# Tuning a minibinder against the protein A7UA95

The target is UniProt entry A7UA95, or possibly one domain of it: ASLSLLSISDLVPDLQFIFFWMSNAIEILYFIQQKSPAYMQTIELMDDKAGSKESLLSATISANEEAMTILEEVIMYTFQQCVYYITKTLYVVLPGLLDCNPFGTEPSSEQCRRAAGVCVCAVCVMPEAVRRVVSVFQTTSDLLQQYQVHSEIQSQMFAYLFFFTNVSLFNQLIDKGPARGWFQRSRVLQIQASVKILLDWAKGAGHNHLAQKFFAKFCSTVTILASPPQQLSQMSWKALCAEHPSLKPVQLHRILTQYQLMAELGPLPIWQPSSEDEAYIYRTVDLLESFENH

The starting design is a 95-residue minibinder: SLRKRAEELIRKAQELLEKVEELIREAEEKGAPEEVEELLKEAEELAQAAKFLARLALIALERGDPELARLLLEAAKILLDRAEELIKEAERLLE

Modelled complex:
């Protein structure tokens, strides 16, 4: 009964509690770190007549380190819980980016049309599938800011979300693309426009560098597939590898094969893989990416 | 049960905070060295943090997350035990 209702808004109450615990654990960890040096200096200046000074210092250091270790475990546990809930939602909504048409979008409701009369917002004119994905990222950003989560943890979370998006979309495209017609020129251009909306969100939110790093494989794939034949046919295999380092040789080969089929191109001598890459391509079935990041 | 542990830690934290307040007054009356006041201030802060962590653990239990509650209570106990040690040292220095 709940499978059809998996949306980020349904998970907000649970995420709020998880961010609450994370934020407080960080604050207490910081408190312990700030107090220890000053207290230890006070103990070091004490007269050690009773011989208790070394025992008090050792006990303080040990207790602080043990407490900080446990608080770090709480932070990691809550981080993993946030990622789990967010990525379950993201997994459900991401495939819609591959099927939507961002070029033909109109405001979808009378309420949205009335609001557009006052001002035009990107959410109101955005395809529903793109809006669902952007909403996951935006809601995550809003919650992180609401609970004042440390910026390094925010960056780690968005790095993982872009990585997850990258793997999910790339694998879906490679696995289902031929049967679903996603390699057809008009579809690729639609996918490119949808991806641009997400990338524009990332830039506006201050996460462009994370998107460039962790969403690179899917973006490279779409860039290649969207390229005009006149431009792409002039790029050698070596040049394509250098321009798209996020793509494994077997992945680039498959993408170019699909491009040739859809653009009705015959084999191009300049796209012939190097001898080393060709040997790798023949010996591997390793097209898909793992969701595990070491 | 984890709920019993949380409630026991909260009660003990409240008892230690009351004792810290009493000892601060005693230290002021006796003109105790600055070291005693520093011990008591640290103990107060640790006991307050422990109490807060134990209350967070109760919320985690109400939400059905006993693993999070266990971690929070482990941290709370360490801080509270440390606060108690500091209080005992402050008492020894006031005698």
């Amino acid at each position: 009964a709940s499978l059809s209702l998996l949306s980020i808004s349904d998970l907000v109450p649970d995420l709020q509690f998880i961010f609450f615990w994370m934020s407080n654990a960080i604050e207490i960890l910081y408190f312990i770190q700030q107090k220890s040096p000053a207290y230890m200096q006070t103990i070091e200046l004490m007269d050690d007549k009773a011989g208790s000074k070394e025992s008090l210092l050792s006990a303080t250091i040990s207790a602080n380190e043990e407490a900080m270790t446990i608080l770090e475990e709480v932070i990691m546990y809550t981080f993993q819980q946030c990622v789990y809930y967010i990525t379950k939602t993201l997994y459900v909504v991401l495939p819609g980016l591959l099927d939507c048409n961002p070029f033909g979008t109109e405001p979808s409701s009378e309420q949205c049309r009335r609001a557009a009369g006052v001002c035009v917002c990107a959410v109101c004119v955005m395809p529903e599938a793109v809006r669902r994905v952007v909403s996951v990222f935006q809601t995550t950003s809003d919650l992180l800011q609401q609970y004042q989560v440390h910026s390094e943890i925010q960056s780690q979370m968005f790095a993982y979300l872009f990585f997850f998006t990258n793997v999910s979309l790339f694998n879906q495209l490679i696995d289902k693309g031929p049967a679903r017609g996603w390699f057809q020129r008009s579809r690729v251009l639609q996918i490119q426009a949808s991806v641009k909306i997400l990338l524009d969100w990332a830039k506006g939110a201050g996460h462009n560098h994370l998107a460039q790093k962790f969403f690179a494989k899917f973006c490279s794939t779409v860039t290649i597939l969207a390229s005009p034949p006149q431009q792409l046919s002039q790029m050698s295999w070596k040049a394509l590898c250098a321009e798209h380092p996020s793509l494994k040789p077997v992945q680039l080969h498959r993408i170019l094969t699909q491009y040739q089929l859809m653009a009705e191109l015959g084999p191009l001598p300049i796209w012939q893989p190097s001898s080393e890459d060709e040997a790798y391509i023949y010996r591997t079935v390793d097209l898909l990416e793992s969701f595990e990041n070491h | 049960s984890l709920r019993k542990r949380a409630e026991e830690l909260i009660r003990k934290a409240q008892e230690l905070l009351e004792k810290v307040e009493e000892l601060i007054r005693e230290a002021e009356e006796k003109g105790a060295p600055e070291e005693v006041e520093e011990l008591l201030k640290e103990a107060e802060e640790l006991a307050q943090a422990a109490k807060f962590l134990a209350r967070l653990a109760l919320i985690a239990l109400e939400r059905g997350d006993p693993e999070l509650a266990r971690l929070l209570l482990e941290a709370a106990k360490i801080l509270l035990d440390r606060a108690e040690e500091l209080i005992k040292e402050a008492e020894r220095l006031l005698e």

The site is mostly helical. It runs from the target's aromatic F17, F20, W21 and Y77, past F31, K35 and Y39, to M46, L56, T60 and A63. The binder faces it with its second and third helices and the loop between them. All structures here are computed, and each outcome comes from comparing predicted interfaces rather than from measurement.

## Round 1: R82I

Once R82I is made, the binder is predicted to grip the target far more tightly than the starting design does. On the third helix, R82 hydrogen-bonds to the target's T60 and L56 backbone and rests against T60 and A63. Isoleucine gives up those bonds and lies against target Y39, A63 and N64, suggesting that this patch prefers a compact nonpolar group to a long charged one. The mutation is kept.

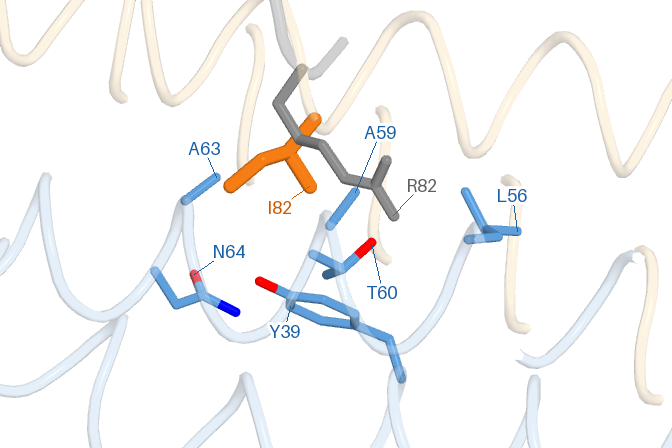
R82I near target Y39, T60, A63 and N64, with the old side chain gray, the new one orange and target residues blue. Only one of the repeated predictions is pictured each time, with dashes for its possible hydrogen bonds; the text goes by what most predictions agree on, which may be fewer bonds.

## Round 2: D65W

Under D65W, the modelled interface becomes weaker. From the binder's loop, D65 hydrogen-bonds to target Y77 and Q81. Tryptophan spreads further, reaching target I18, W21 and Y85, but forms neither bond. The broader contact apparently fails to repay the lost polar pairing, and D65 stays.

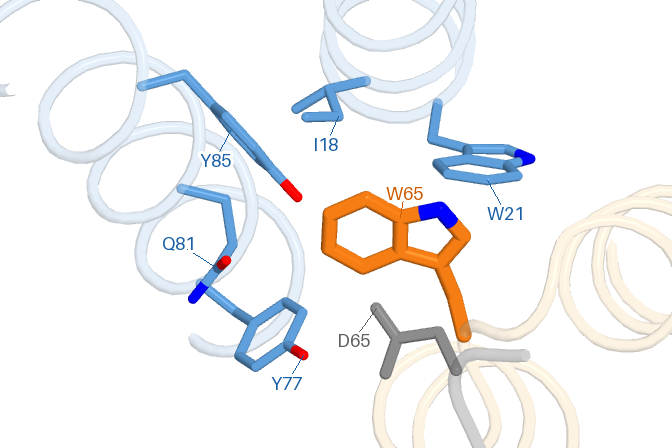
D65W among target I18, W21, Y77, Q81 and Y85.

## Round 3: E45I

Per the model, E45I probably lowers affinity sharply. On the second helix, E45 leans on target F31 and forms a salt bridge with target K35. Isoleucine cannot pair with that charge, a plausible cause, but the mutant is not placed reliably enough for its contacts to be read. It is discarded.

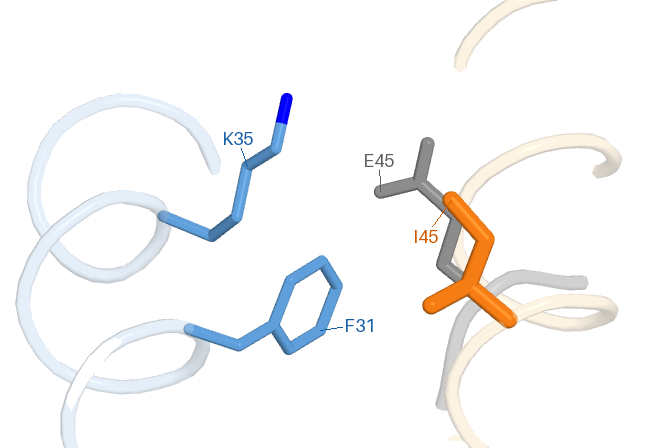
E45I with target F31 and K35.

## Round 4: E74K/I82F/E85R

The predicted effect of E74K/I82F/E85R on binding is strongly negative. K74 settles against target I70, which the glutamate only grazed, while position 85 stays at the fringe. F82 keeps target Y39 and A63 and trades N64 for T60. The ring may be too bulky or the charge reversals unwelcome, but these causes cannot be separated. R82I alone remains the best design so far.

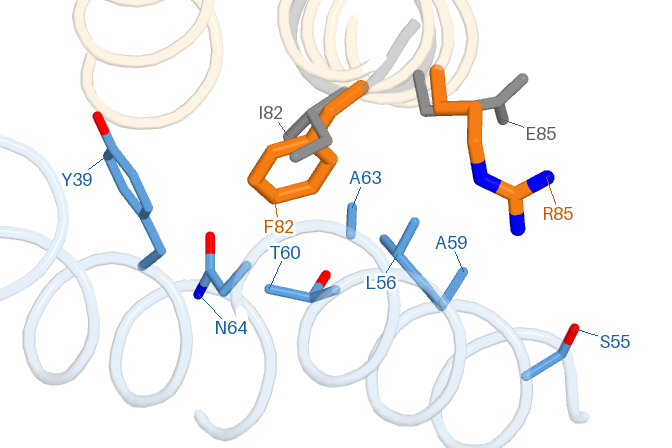
I82F and E85R near target Y39, L56, T60 and A63.

## Round 5: I82L

With I82L, the binder is expected to hold the target more tightly than the best design so far. Leucine leaves target Y39 and N64 and sits against T60 and A63. Nearby, binder L79 gains target A67, and binder L86 moves from target I43 to L56. Since isoleucine and leucine are isomers, the gain likely comes from shape, with branching further from the backbone letting the helix seat better. L82 is carried forward.

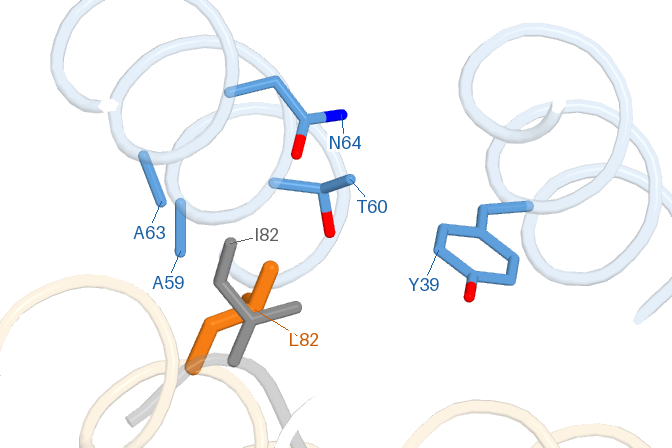
I82L beside target Y39, T60, A63 and N64.

## Round 6: I78M

Under I78M, the computed interface becomes much weaker. On the third helix, I78 touches target A63 and E66, whereas methionine keeps only E66. Further away, the binder's hydrogen bonds to target W21 and Q81 disappear. The stiff, branched isoleucine may brace the whole arrangement, and it is retained.

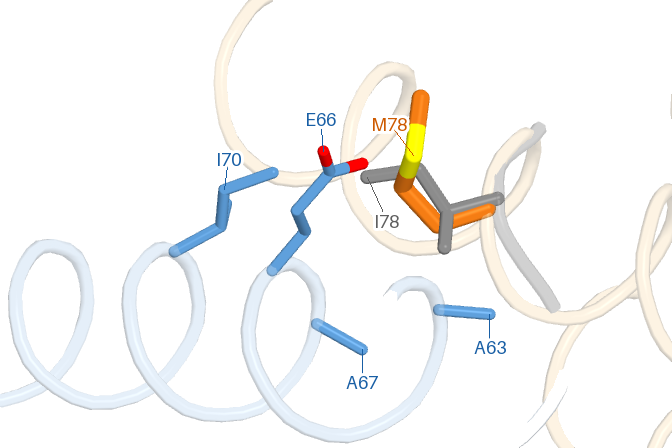
I78M facing target A63, E66, A67 and I70.

## Round 7: L82M/E85R/E89L

According to the model, L82M/E85R/E89L probably leaves affinity about where it was. M82 holds target A63 but loses T60, and R85 merely brushes the surface. L89 keeps the glutamate's contacts with target M46 and L56 without its hydrogen bond to S52. The effects may be small or may cancel, and none of the mutations is adopted.

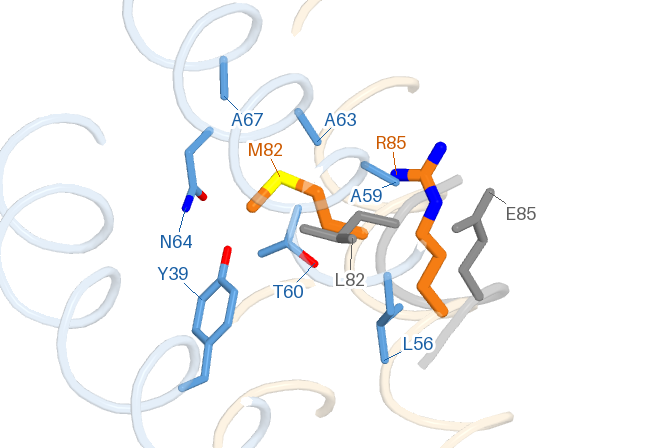
L82M and E85R near target L56, A59, T60 and A63.

## Round 8: A49L/F52R/E85M

The computed effect of A49L/F52R/E85M on binding is roughly neutral. L49 reaches target I28 and F31, where alanine made no lasting contact. In place of a ring resting on target N24, R52 hydrogen-bonds to it and forms a salt bridge with target E27. M85 closes on target L56 and A59. These added contacts do not explain the lack of gain, and the set is dropped.

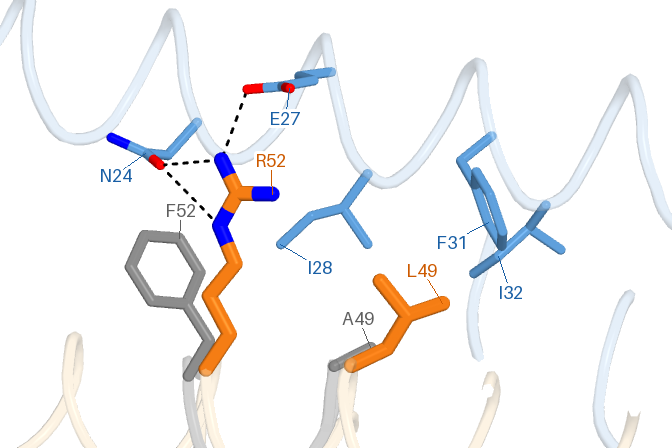
F52R and A49L with target N24, E27, I28 and F31.

## Round 9: L56M

Once L56M is made, the binder is predicted to grip more firmly than the best design so far. On the second helix, binder L56 lies against target F20 and W21, with a backbone hydrogen bond to W21. Methionine preserves all this and adds target N24, while binder F52 and I59 both gain target F20. Its flexible, polarizable side chain may mould better to the aromatic surface. M56 is kept.

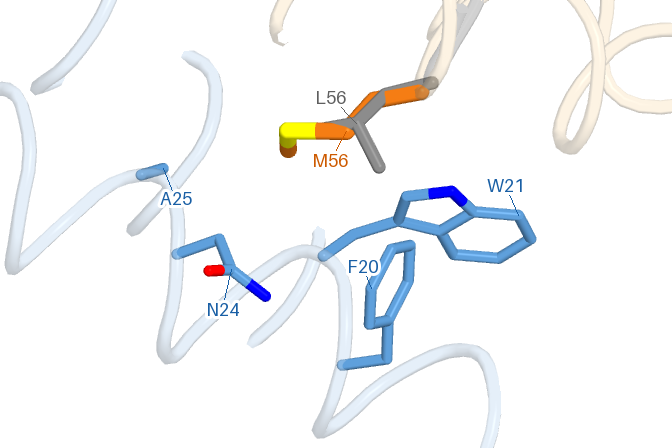
L56M against target F20, W21, N24 and A25.

## Round 10: E45N/R63Y

Under E45N/R63Y, the predicted interface is neither clearly stronger nor weaker. N45 still touches target F31 but loses the salt bridge to K35 and a hydrogen bond to Y39. Binder E42 takes over the pairing with K35, which may be why removing E45 is tolerated here. Y63 covers target F17 and W21 as arginine did, and meets target D14 with a hydrogen bond instead of a salt bridge. Neither mutation is retained.

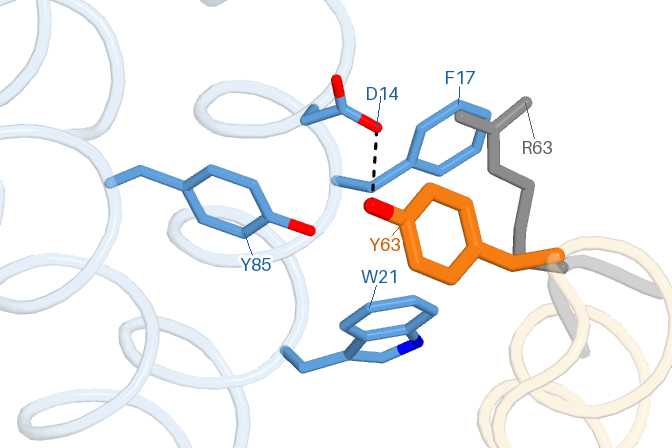
R63Y near target D14, F17 and W21.

## Round 11: M56L/L82M

Per the model, M56L/L82M probably reduces affinity by a wide margin. Leucine at binder position 56 loses target N24, and M82 exchanges target T60 for N64. Each mutation removes a residue that was favorable when introduced alone, so both may contribute. The design keeps M56 and L82.

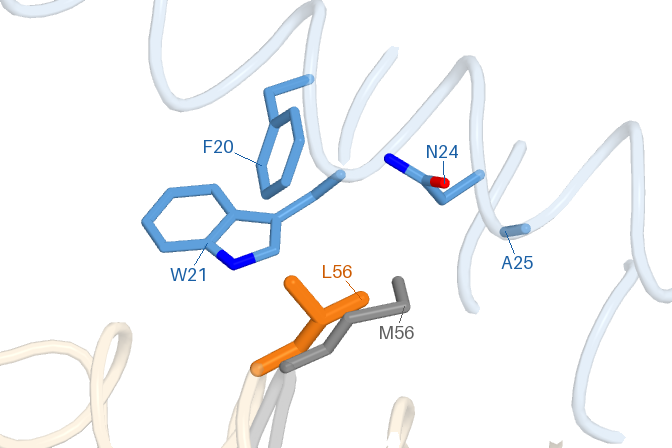
M56L with target F20, W21, N24 and A25.

## Round 12: E45Y/M56L

The modelled effect of E45Y/M56L on binding is negative. Y45 stays on target F31 but forfeits the polar links to K35 and Y39, although binder E42 now bonds to Y39. Binder L56 loses target N24 and the backbone hydrogen bond to W21. Either mutation could be responsible, and both are set aside.

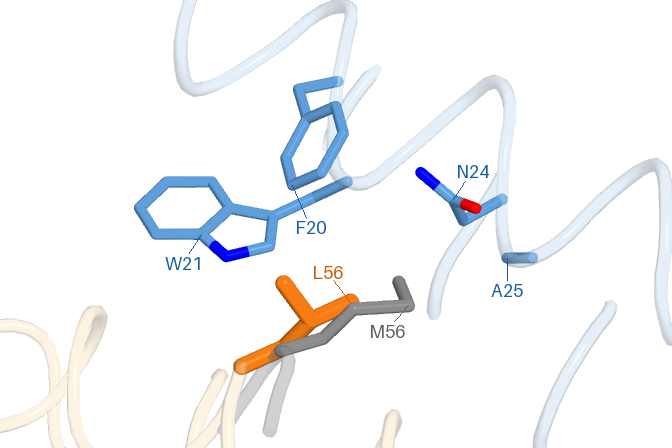
M56L beside target F20, W21 and N24.

## Round 13: M56L/E85L

With M56L/E85L, the binder is expected to grip about as tightly as the best design so far. Position 56 again loses target N24, while L85 rests on target L56, which the glutamate scarcely reached. This nonpolar contact may offset the loss of methionine, though E85L is not tried alone. The pair is not adopted.

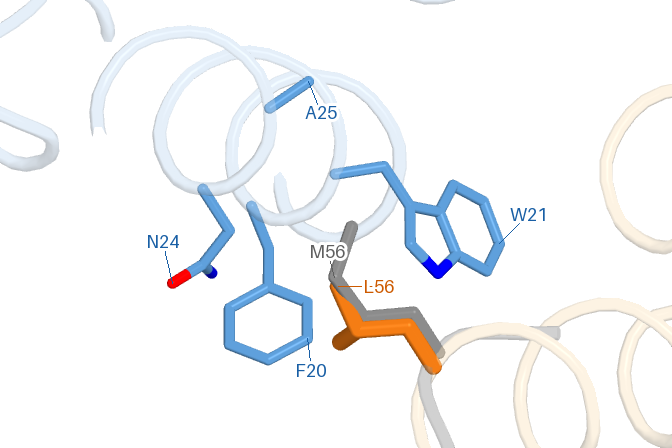
M56L facing target F20, W21 and N24.

## Round 14: M56L/E74R/E85L

Under M56L/E74R/E85L, the predicted interface weakens. L85 again meets target L56, and binder L56 loses both target N24 and its backbone bond to W21. R74 lies on target I70, and binder K41 comes close to the like charge of target K35. Only E74R distinguishes this variant from the previous one, which implicates the arginine, although its own contact does not show why. The set is rejected.

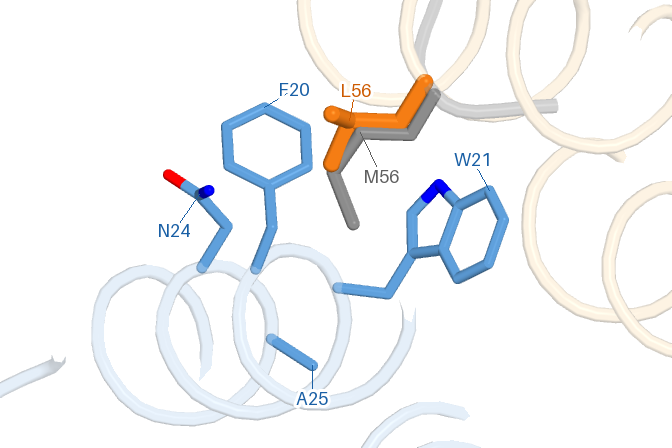
M56L near target F20, W21, N24 and A25.

## The resulting design: L56M/R82L

The best design overall comes from round 9 and is predicted to bind far better than the start: SLRKRAEELIRKAQELLEKVEELIREAEEKGAPEEVEELLKEAEELAQAAKFLARMALIALERGDPELARLLLEAAKILLDLAEELIKEAERLLE

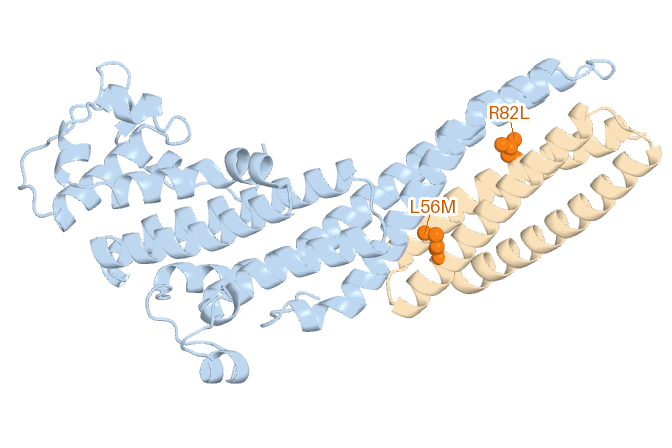
The final complex, with the target pale blue, the binder pale orange and the changed side chains, M56 and L82, as orange spheres.

## What the target wants

The predictions favor well-fitted nonpolar side chains at three binder positions: methionine at 56 against target F20, W21 and N24, isoleucine at 78 against target A63 and E66, and leucine at 82 against target T60 and A63. They also favor keeping two acidic anchors, D65 for target Y77 and Q81, and E45 for target K35, although binder E42 may be able to stand in for the latter.

They argue against arginine at 82, methionine at 78, tryptophan at 65 and isoleucine at 45. More tentatively, they disfavor a positive charge at 74, which appears only alongside other mutations. Extra contact alone does not reliably improve predicted binding, and the modelled gains come from matching a side chain's shape and polarity to the patch it faces.